The starting design is an antibody Fv that sits against helices and adjoining loops of the copper homeostasis protein cutC homolog from Ecdysozoa. All structures and binding effects here are model predictions, so experiments might show something different.

Target: MSARLEICVDSYESAVNAVNGGANQLEVCSALTLGGLTPSIGLVRRLRASYPNMPLFVLIRPRNGDFIYTKEEVDVMLEDLRVMKSIGVAGFVFGIMNK

Starting design: VH: EVQLQQSGPELVKPGASVKISCKASGYLLTNAQMHWVKQSHGKSLEWVGYTDIKSGIIGYNQKFKSKATLTLDNSSRTAYMELRSLTSEDSAVYYCVRTDLIGPDDEKDYWGQGTTLTVSS VL: DIKMTQSPSSMYASLGERVTITCKASQGINNYLSWFQQKPGKSPKTLIYRASNLADGVPSRFSGSGSGQDYSLTISSLEYEDMGIYYCLQNYQSPLTFGAGTKLELK

Folding the sequences together gives this model.
Amino acid sequence: MSARLEICVDSYESAVNAVNGGANQLEVCSALTLGGLTPSIGLVRRLRASYPNMPLFVLIRPRNGDFIYTKEEVDVMLEDLRVMKSIGVAGFVFGIMNK
Amino acid sequence: EVQLQQSGPELVKPGASVKISCKASGYLLTNAQMHWVKQSHGKSLEWVGYTDIKSGIIGYNQKFKSKATLTLDNSSRTAYMELRSLTSEDSAVYYCVRTDLIGPDDEKDYWGQGTTLTVSS
Amino acid sequence: DIKMTQSPSSMYASLGERVTITCKASQGINNYLSWFQQKPGKSPKTLIYRASNLADGVPSRFSGSGSGQDYSLTISSLEYEDMGIYYCLQNYQSPLTFGAGTKLELK
Repeated sequence: MSARLEICVDSYESAVNAVNGGANQLEVCSALTLGGLTPSIGLVRRLRASYPNMPLFVLIRPRNGDFIYTKEEVDVMLEDLRVMKSIGVAGFVFGIMNK
Repeated sequence: EVQLQQSGPELVKPGASVKISCKASGYLLTNAQMHWVKQSHGKSLEWVGYTDIKSGIIGYNQKFKSKATLTLDNSSRTAYMELRSLTSEDSAVYYCVRTDLIGPDDEKDYWGQGTTLTVSS
Repeated sequence: DIKMTQSPSSMYASLGERVTITCKASQGINNYLSWFQQKPGKSPKTLIYRASNLADGVPSRFSGSGSGQDYSLTISSLEYEDMGIYYCLQNYQSPLTFGAGTKLELK
């Protein structure tokens, strides 16, 4: 079976459950009930340590609401992106996560 | 080609600590992992843990978390594994294994020559 | 922890024979399965990664197959230099775990 299973997660426990359920990659966020926000760096680092070969895609979304960001909000997103890039994640997501 | 050179054999007393080194040479990618593997005499291999070279993130096998400390010195291209509170059960050959992550589905492994640790009273 | 059950534990085979070694994981590992060979007194050498990809410098008589929980290493025509112990390894999740090994001896 070669189907890819992508699972959205907002906690360490949900990530463990997703991996045990056969996930091929993880979309990592916080506050999934709000459609997802940028996750804590601690969560992403711990998942990288526990699952060295699991592709992680990190949501960059600084607040709930629309996607029309101010200059300051874009600067927040760029800082978060730089930090997550240093962790070695596989990529980024910029929309709402509701899967 | 990448080559890994481990420190030489160690003969130590119980209760001591030892620090095994693994120096990489050649063309080194930053997107790589350094793993450590224990091979006990007459037993299968056990994974100790790894260091992600790019990020410095460390993952341990929980079995070894109180025994081993993994560190990395990028300036000298050397990875270290320190083993503490040694007992005869720590006697084994220890390997470093570098995995270069060349692409999403492409990788290359390099094995060190092994370091024999003997713990005897 | 994912248990890797490797079979057989040892076997004898003649030069030119087709040899198959199997490895079963206690859960699906999504093709994150490597095979490596260790000759007496030597460090291991990776043969196959990601279940079916032949590592650089490994002869084409080696191949890997399988999916899910069940994986195989095949040597299409055994050569003298293929003596040694073969191990599987899952690198899907921590802790990474090895099979117990298959000792391959010439008749």

Numbering is sequential along each chain, and residues without a chain label belong to the target. Heavy-chain D52 forms a salt bridge with R48, while heavy-chain Y50 and I57 lie against the same helix. Both chains reach the loop carrying P52 and N53, and the light chain extends to V19 and G22. Each mutant is made from the best design so far, called the parent.

## Mutant 1

Q: Heavy-chain Q33 hydrogen-bonds to N53 and the P52 backbone, and the backbone of light-chain N91 also bonds to N53. What does heavy-chain Q33R + light-chain N91H do?

A: Predicted affinity falls, and no reliable pose emerges. The larger side chains may crowd this loop, but neither can be singled out.

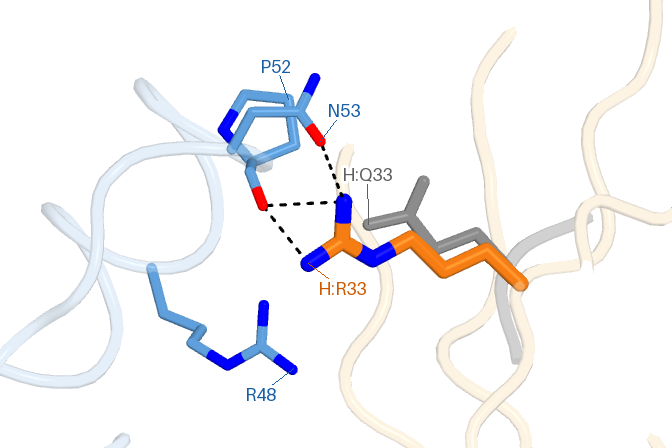
Heavy-chain Q33R beside R48, P52 and N53, with the old side chain gray, the new one orange and target residues blue. Throughout, dashed lines are the polar contacts of just the one model drawn; a bond that most other predictions lack is treated as absent in the text.

## Mutant 2

Q: Heavy-chain G59 grazes A49, while light-chain Y32 and N91 contact N53. How does heavy-chain G59I + light-chain Y32L + light-chain N91P fare?

A: Predicted affinity holds about level, and the parent stays. Isoleucine meets A49 and proline keeps the backbone bond, but leucine scarcely reaches N53. Heavy-chain Y50 and I57 also lose helix contacts, so gains and losses may cancel.

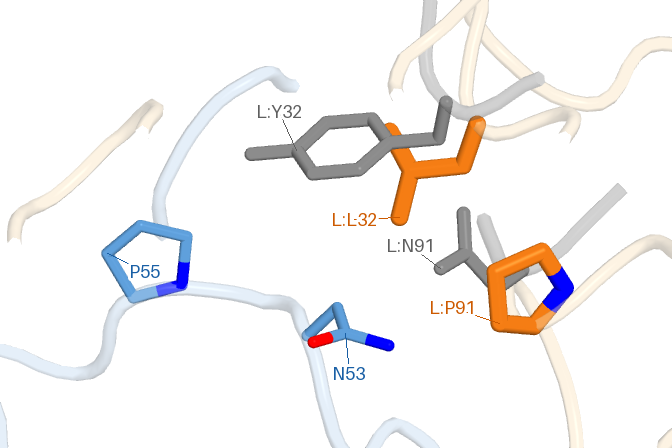
Light-chain Y32L + N91P beside N53 and P55.

## Mutant 3

Q: Heavy-chain I57 rests against R45, R48 and A49. What follows from heavy-chain I57N?

A: This mutation is predicted to diminish binding. The pose is uncertain, but polar asparagine probably suits alanine and the arginines' hydrocarbon stems less well.

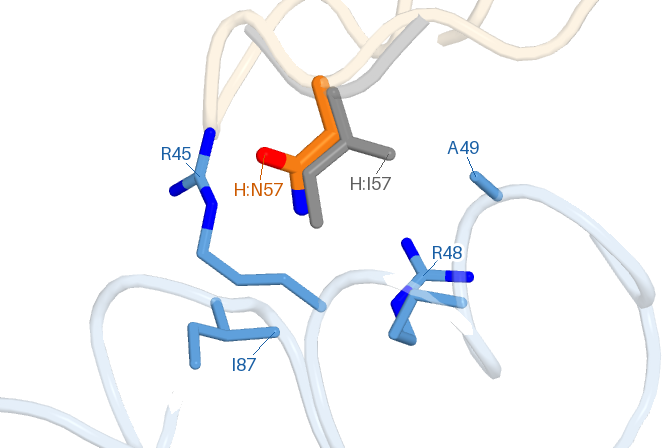
Heavy-chain I57N laid onto the parent's pose, near R45, R48 and A49.

## Mutant 4

Q: Heavy-chain S55 touches I87, and light-chain N91 bonds to N53. What about heavy-chain S55L + light-chain N91D?

A: Predicted affinity falls. Added bulk or a partly buried charge could be responsible, though there is no dependable pose to judge from.

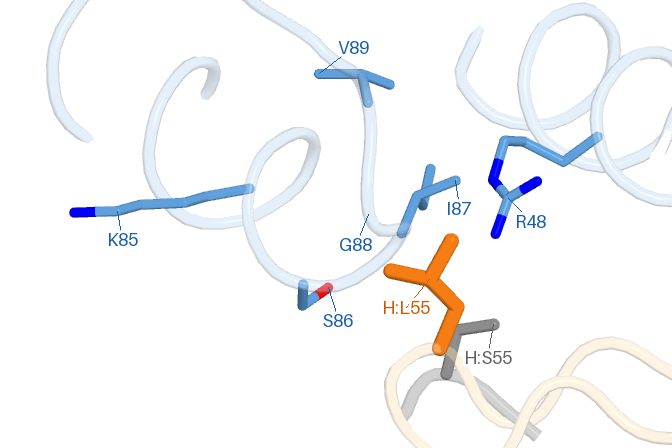
Heavy-chain S55L laid onto the parent's pose, near R48 and I87.

## Mutant 5

Q: Light-chain S94 lies against S50, their backbones hydrogen-bonded. Does light-chain S94N matter?

A: Predicted affinity is essentially unchanged, so the parent remains. Asparagine preserves those contacts and adds a bond to the A49 backbone, which perhaps only repays the cost of displacing water.

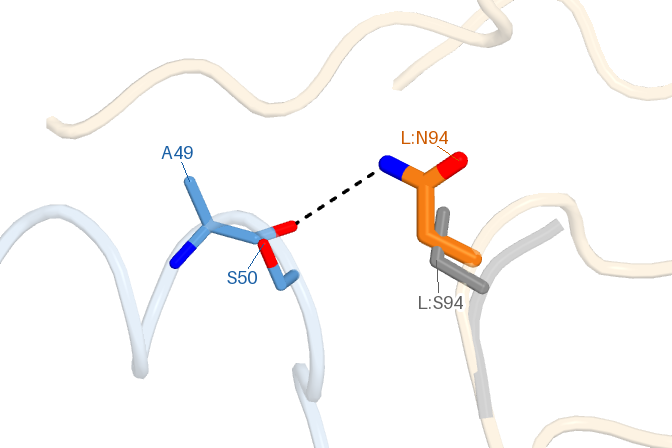
Light-chain S94N beside A49 and S50.

## Mutant 6

Q: Heavy-chain Q33 bonds to P52 and N53, and heavy-chain I57 covers the R48 helix. What does heavy-chain Q33Y + I57L do?

A: The pair is predicted to diminish binding, and its placement is unresolved. Tyrosine may fail to reproduce glutamine's hydrogen bonds, but this mutant cannot separate the mutations.

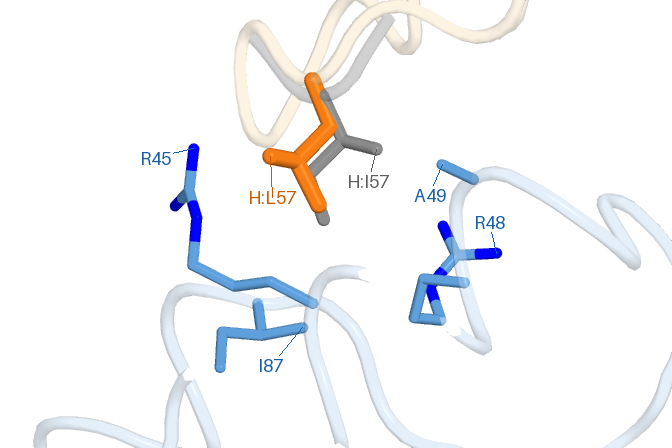
Heavy-chain I57L laid onto the parent's pose, near R45, R48 and A49.

## Mutant 7

Q: Heavy-chain K54 brushes K85, and heavy-chain S55 touches I87. Light-chain Y92 contacts V19 and M54 and bonds to the V19 and A23 backbones. How does heavy-chain K54R + heavy-chain S55Q + light-chain Y92G compare?

A: Predicted affinity falls, with no trustworthy pose. Removing the whole tyrosine side chain plausibly leaves a gap, although the heavy-chain mutations may contribute.

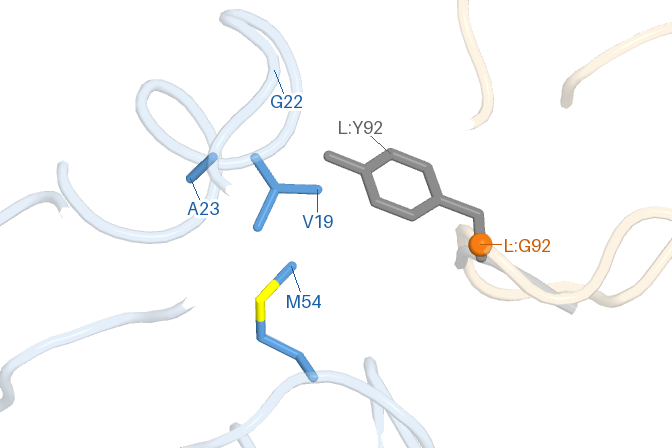
Light-chain Y92G laid onto the parent's pose, near V19, A23 and M54.

## Mutant 8

Q: Heavy-chain Y50 bonds to the R48 backbone and touches A49 and P52, while light-chain Y32 leans on N53. What comes of heavy-chain Y50W + light-chain Y32K?

A: Together they are predicted to diminish binding. The new contacts are uncertain. Tryptophan lacks the bonding hydroxyl and lysine lacks the flat ring, so either could matter.

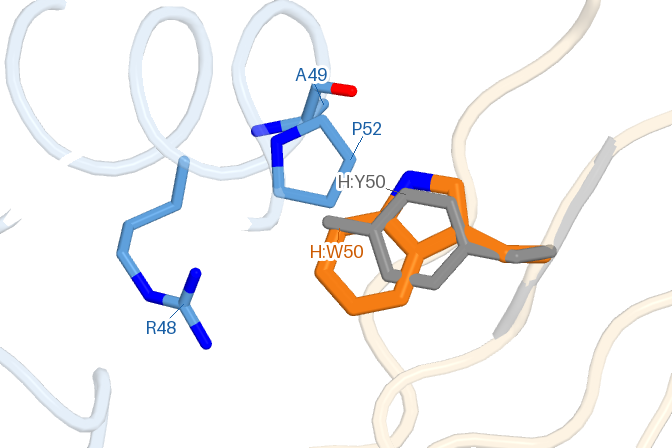
Heavy-chain Y50W laid onto the parent's pose, near R48, A49 and P52.

## Mutant 9

Q: Light-chain L96 only just reaches P52. What does light-chain L96F do?

A: Predicted affinity rises, and this mutant becomes the parent. Phenylalanine settles against P52, probably helping because aromatic faces pair well with proline rings.

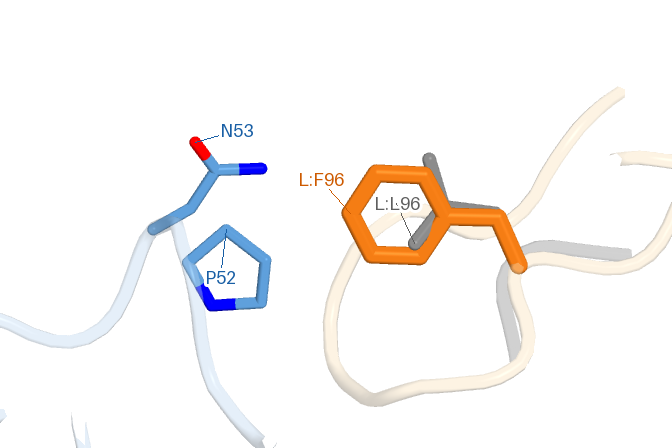
Light-chain L96F beside P52 and N53.

## Mutant 10

Q: Light-chain N91 bonds to N53 through its own backbone. What is the effect of light-chain N91Q?

A: Predicted affinity hardly moves, and the mutation is not kept. The bond persists, presumably because it needs no particular side chain.

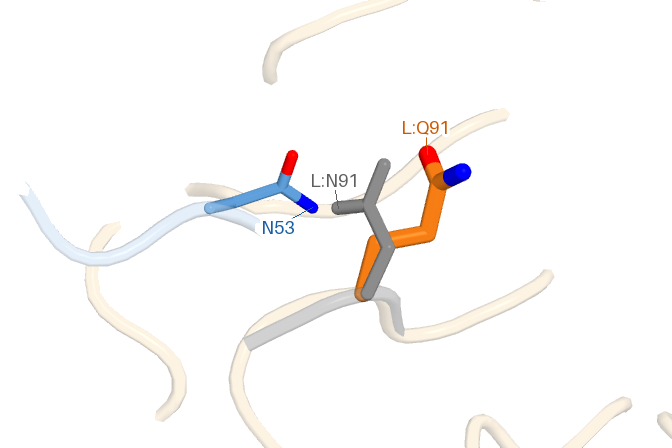
Light-chain N91Q beside N53.

## Mutant 11

Q: Heavy-chain D52 pairs with R48, and light-chain N91 with N53. How does heavy-chain D52G + light-chain N91D fare?

A: Predicted affinity falls sharply, leaving no reliable pose. Losing the salt bridge is a likely cause, but light-chain N91D, also present in mutant 4, may share the blame.

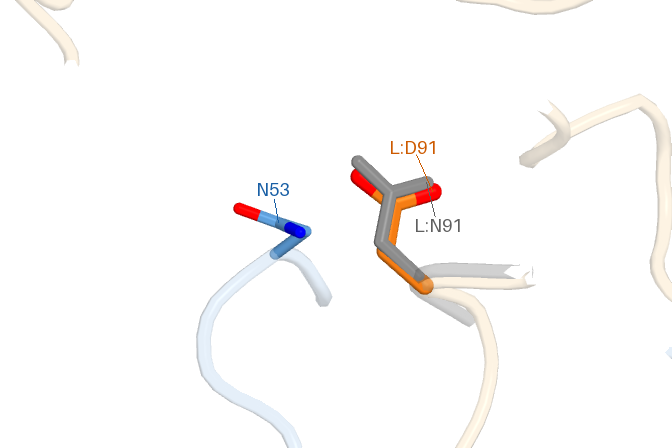
Light-chain N91D laid onto the parent's pose, near N53.

## Mutant 12

Q: Heavy-chain I57 spans R45, R48 and A49. What does heavy-chain I57L do alone?

A: Predicted affinity stays about the same, and the parent stands. Leucine retains only R48, light-chain N30 loses its G22 bond, and light-chain R50 nears the like-charged R4. Unlike asparagine, leucine may preserve enough hydrophobic cover. This tolerance points toward heavy-chain Q33Y as the problem in mutant 6.

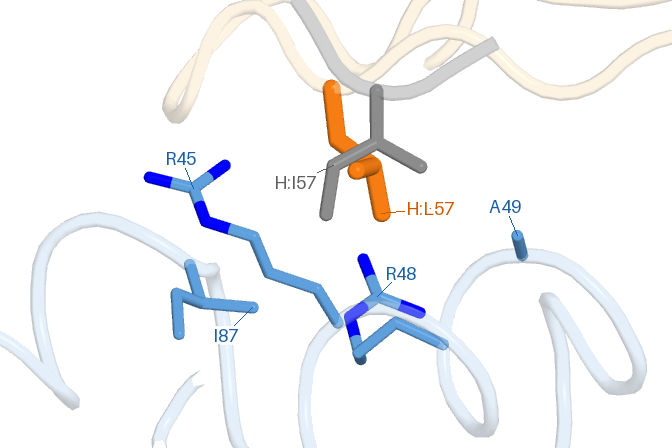
Heavy-chain I57L beside R45, R48 and A49.

## Mutant 13

Q: Light-chain N30 bonds to the G22 and A23 backbones, light-chain N31 has no lasting contact, and light-chain Y32 touches N53 and bonds to its backbone. What about light-chain N30F + N31Q + Y32L?

A: The combination is predicted to diminish binding. Phenylalanine lies against G22 and N24, the new glutamine stays unengaged, and leucine merely skims N53. The lost bonds may outweigh a new one between light-chain Q93 and N20.

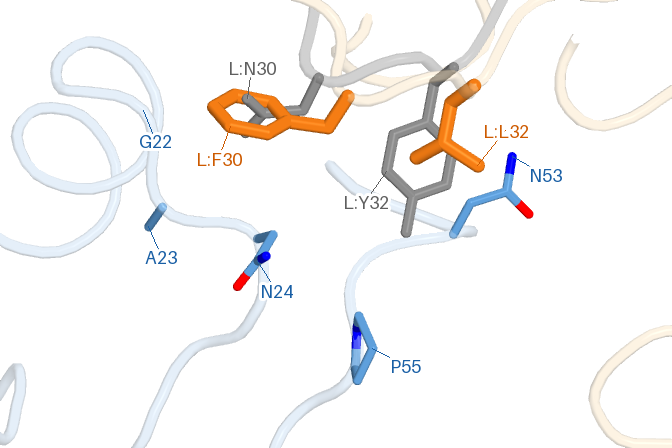
Light-chain N30F + Y32L beside G22, A23, N24 and N53.

## Mutant 14

Q: Heavy-chain D52 pairs with R48, light-chain Y92 bonds to V19 and A23, and light-chain S94 holds S50. What follows from heavy-chain D52Y + light-chain Y92F + light-chain S94N?

A: Predicted affinity falls. The new tyrosine touches R48 and bonds to the P52 backbone, phenylalanine meets V19 without hydrogen bonds, and asparagine keeps S50. The missing salt bridge is again a suspect, though its effect is not isolated.

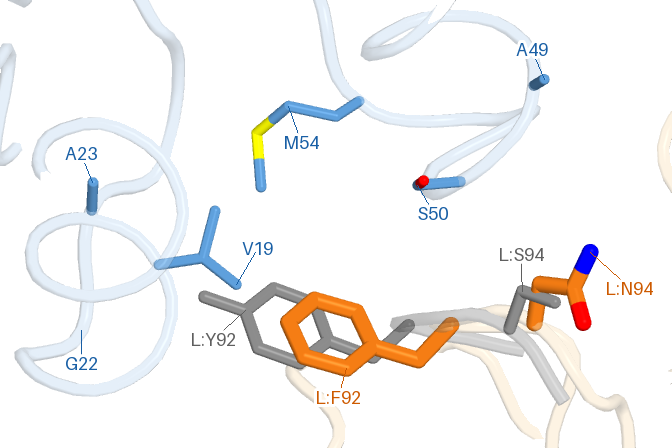
Light-chain Y92F + S94N beside V19, A23 and S50.

## Mutant 15

Q: Heavy-chain L101 has no consistent target contact, while light-chain S94 holds S50. What does heavy-chain L101K + light-chain S94N do?

A: The pair is predicted to boost binding, and both mutations enter the parent. Lysine hydrogen-bonds to N53, while asparagine keeps S50 and bonds to the A49 backbone. Since light-chain S94N alone changed little in an earlier parent, lysine is the likelier contributor.

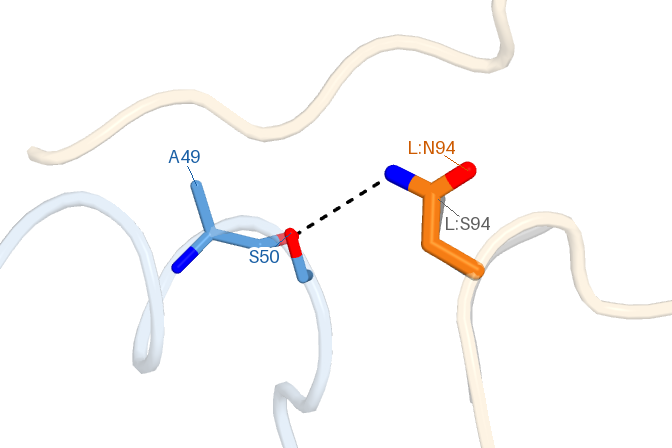
Light-chain S94N beside A49 and S50.

## Mutant 16

Q: Light-chain N30 bonds to G22, A23 and N24, light-chain Y92 engages V19, A23 and M54, and light-chain F96 covers P52. How does light-chain N30L + Y92L + F96M compare?

A: Predicted affinity rises, making this the new parent. The leucines touch G22 and V19 respectively, methionine keeps P52, and light-chain Q27 gains a bond to N20. Nonpolar packing and that bond may compensate for the lost hydrogen bonds, but the contacts do not clearly explain the gain.

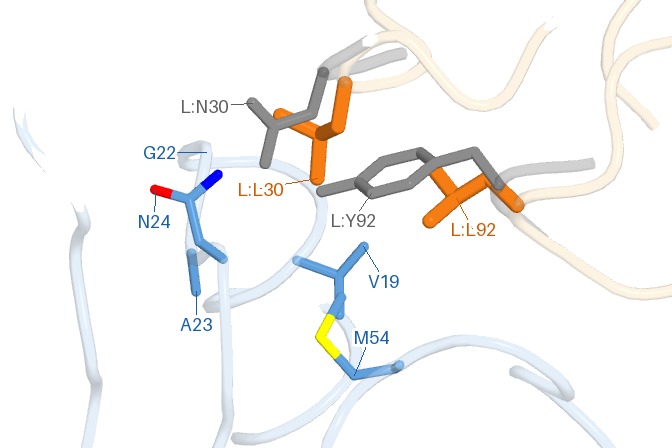
Light-chain Y92L + N30L beside V19, G22, A23 and N24.

## What the predictions favor

Mutant 16 is the best design overall: VH: EVQLQQSGPELVKPGASVKISCKASGYLLTNAQMHWVKQSHGKSLEWVGYTDIKSGIIGYNQKFKSKATLTLDNSSRTAYMELRSLTSEDSAVYYCVRTDKIGPDDEKDYWGQGTTLTVSS VL: DIKMTQSPSSMYASLGERVTITCKASQGILNYLSWFQQKPGKSPKTLIYRASNLADGVPSRFSGSGSGQDYSLTISSLEYEDMGIYYCLQNLQNPMTFGAGTKLELK

It carries heavy-chain L101K and light-chain N30L + Y92L + S94N + L96M. Its predicted affinity is far above the starting design's, with moderate confidence in the modelled interface.

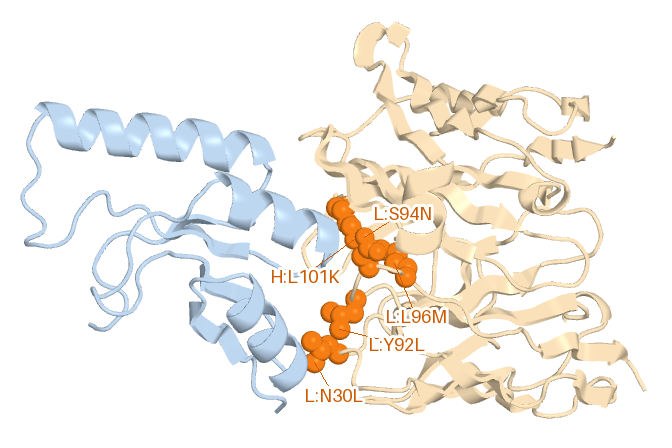
The final complex, with the target pale blue, the binder pale orange and side chains that differ from the start as orange spheres.

At the R48 helix, the predictions favor an acidic side chain at heavy-chain 52 and a branched hydrophobic one at heavy-chain 57, with heavy-chain Y50 retained. Around N53 they favor hydrogen-bonding partners, namely heavy-chain Q33 and K101 and light-chain Y32. P52 suits phenylalanine or methionine at light-chain 96, while G22 and V19 accept leucines at light-chain 30 and 92.

Avoid polar asparagine at heavy-chain 57. On the less certain evidence of combined mutations, also avoid removing the salt bridge, enlarging heavy-chain 33, placing aspartate at light-chain 91 or cutting light-chain 92 back to glycine.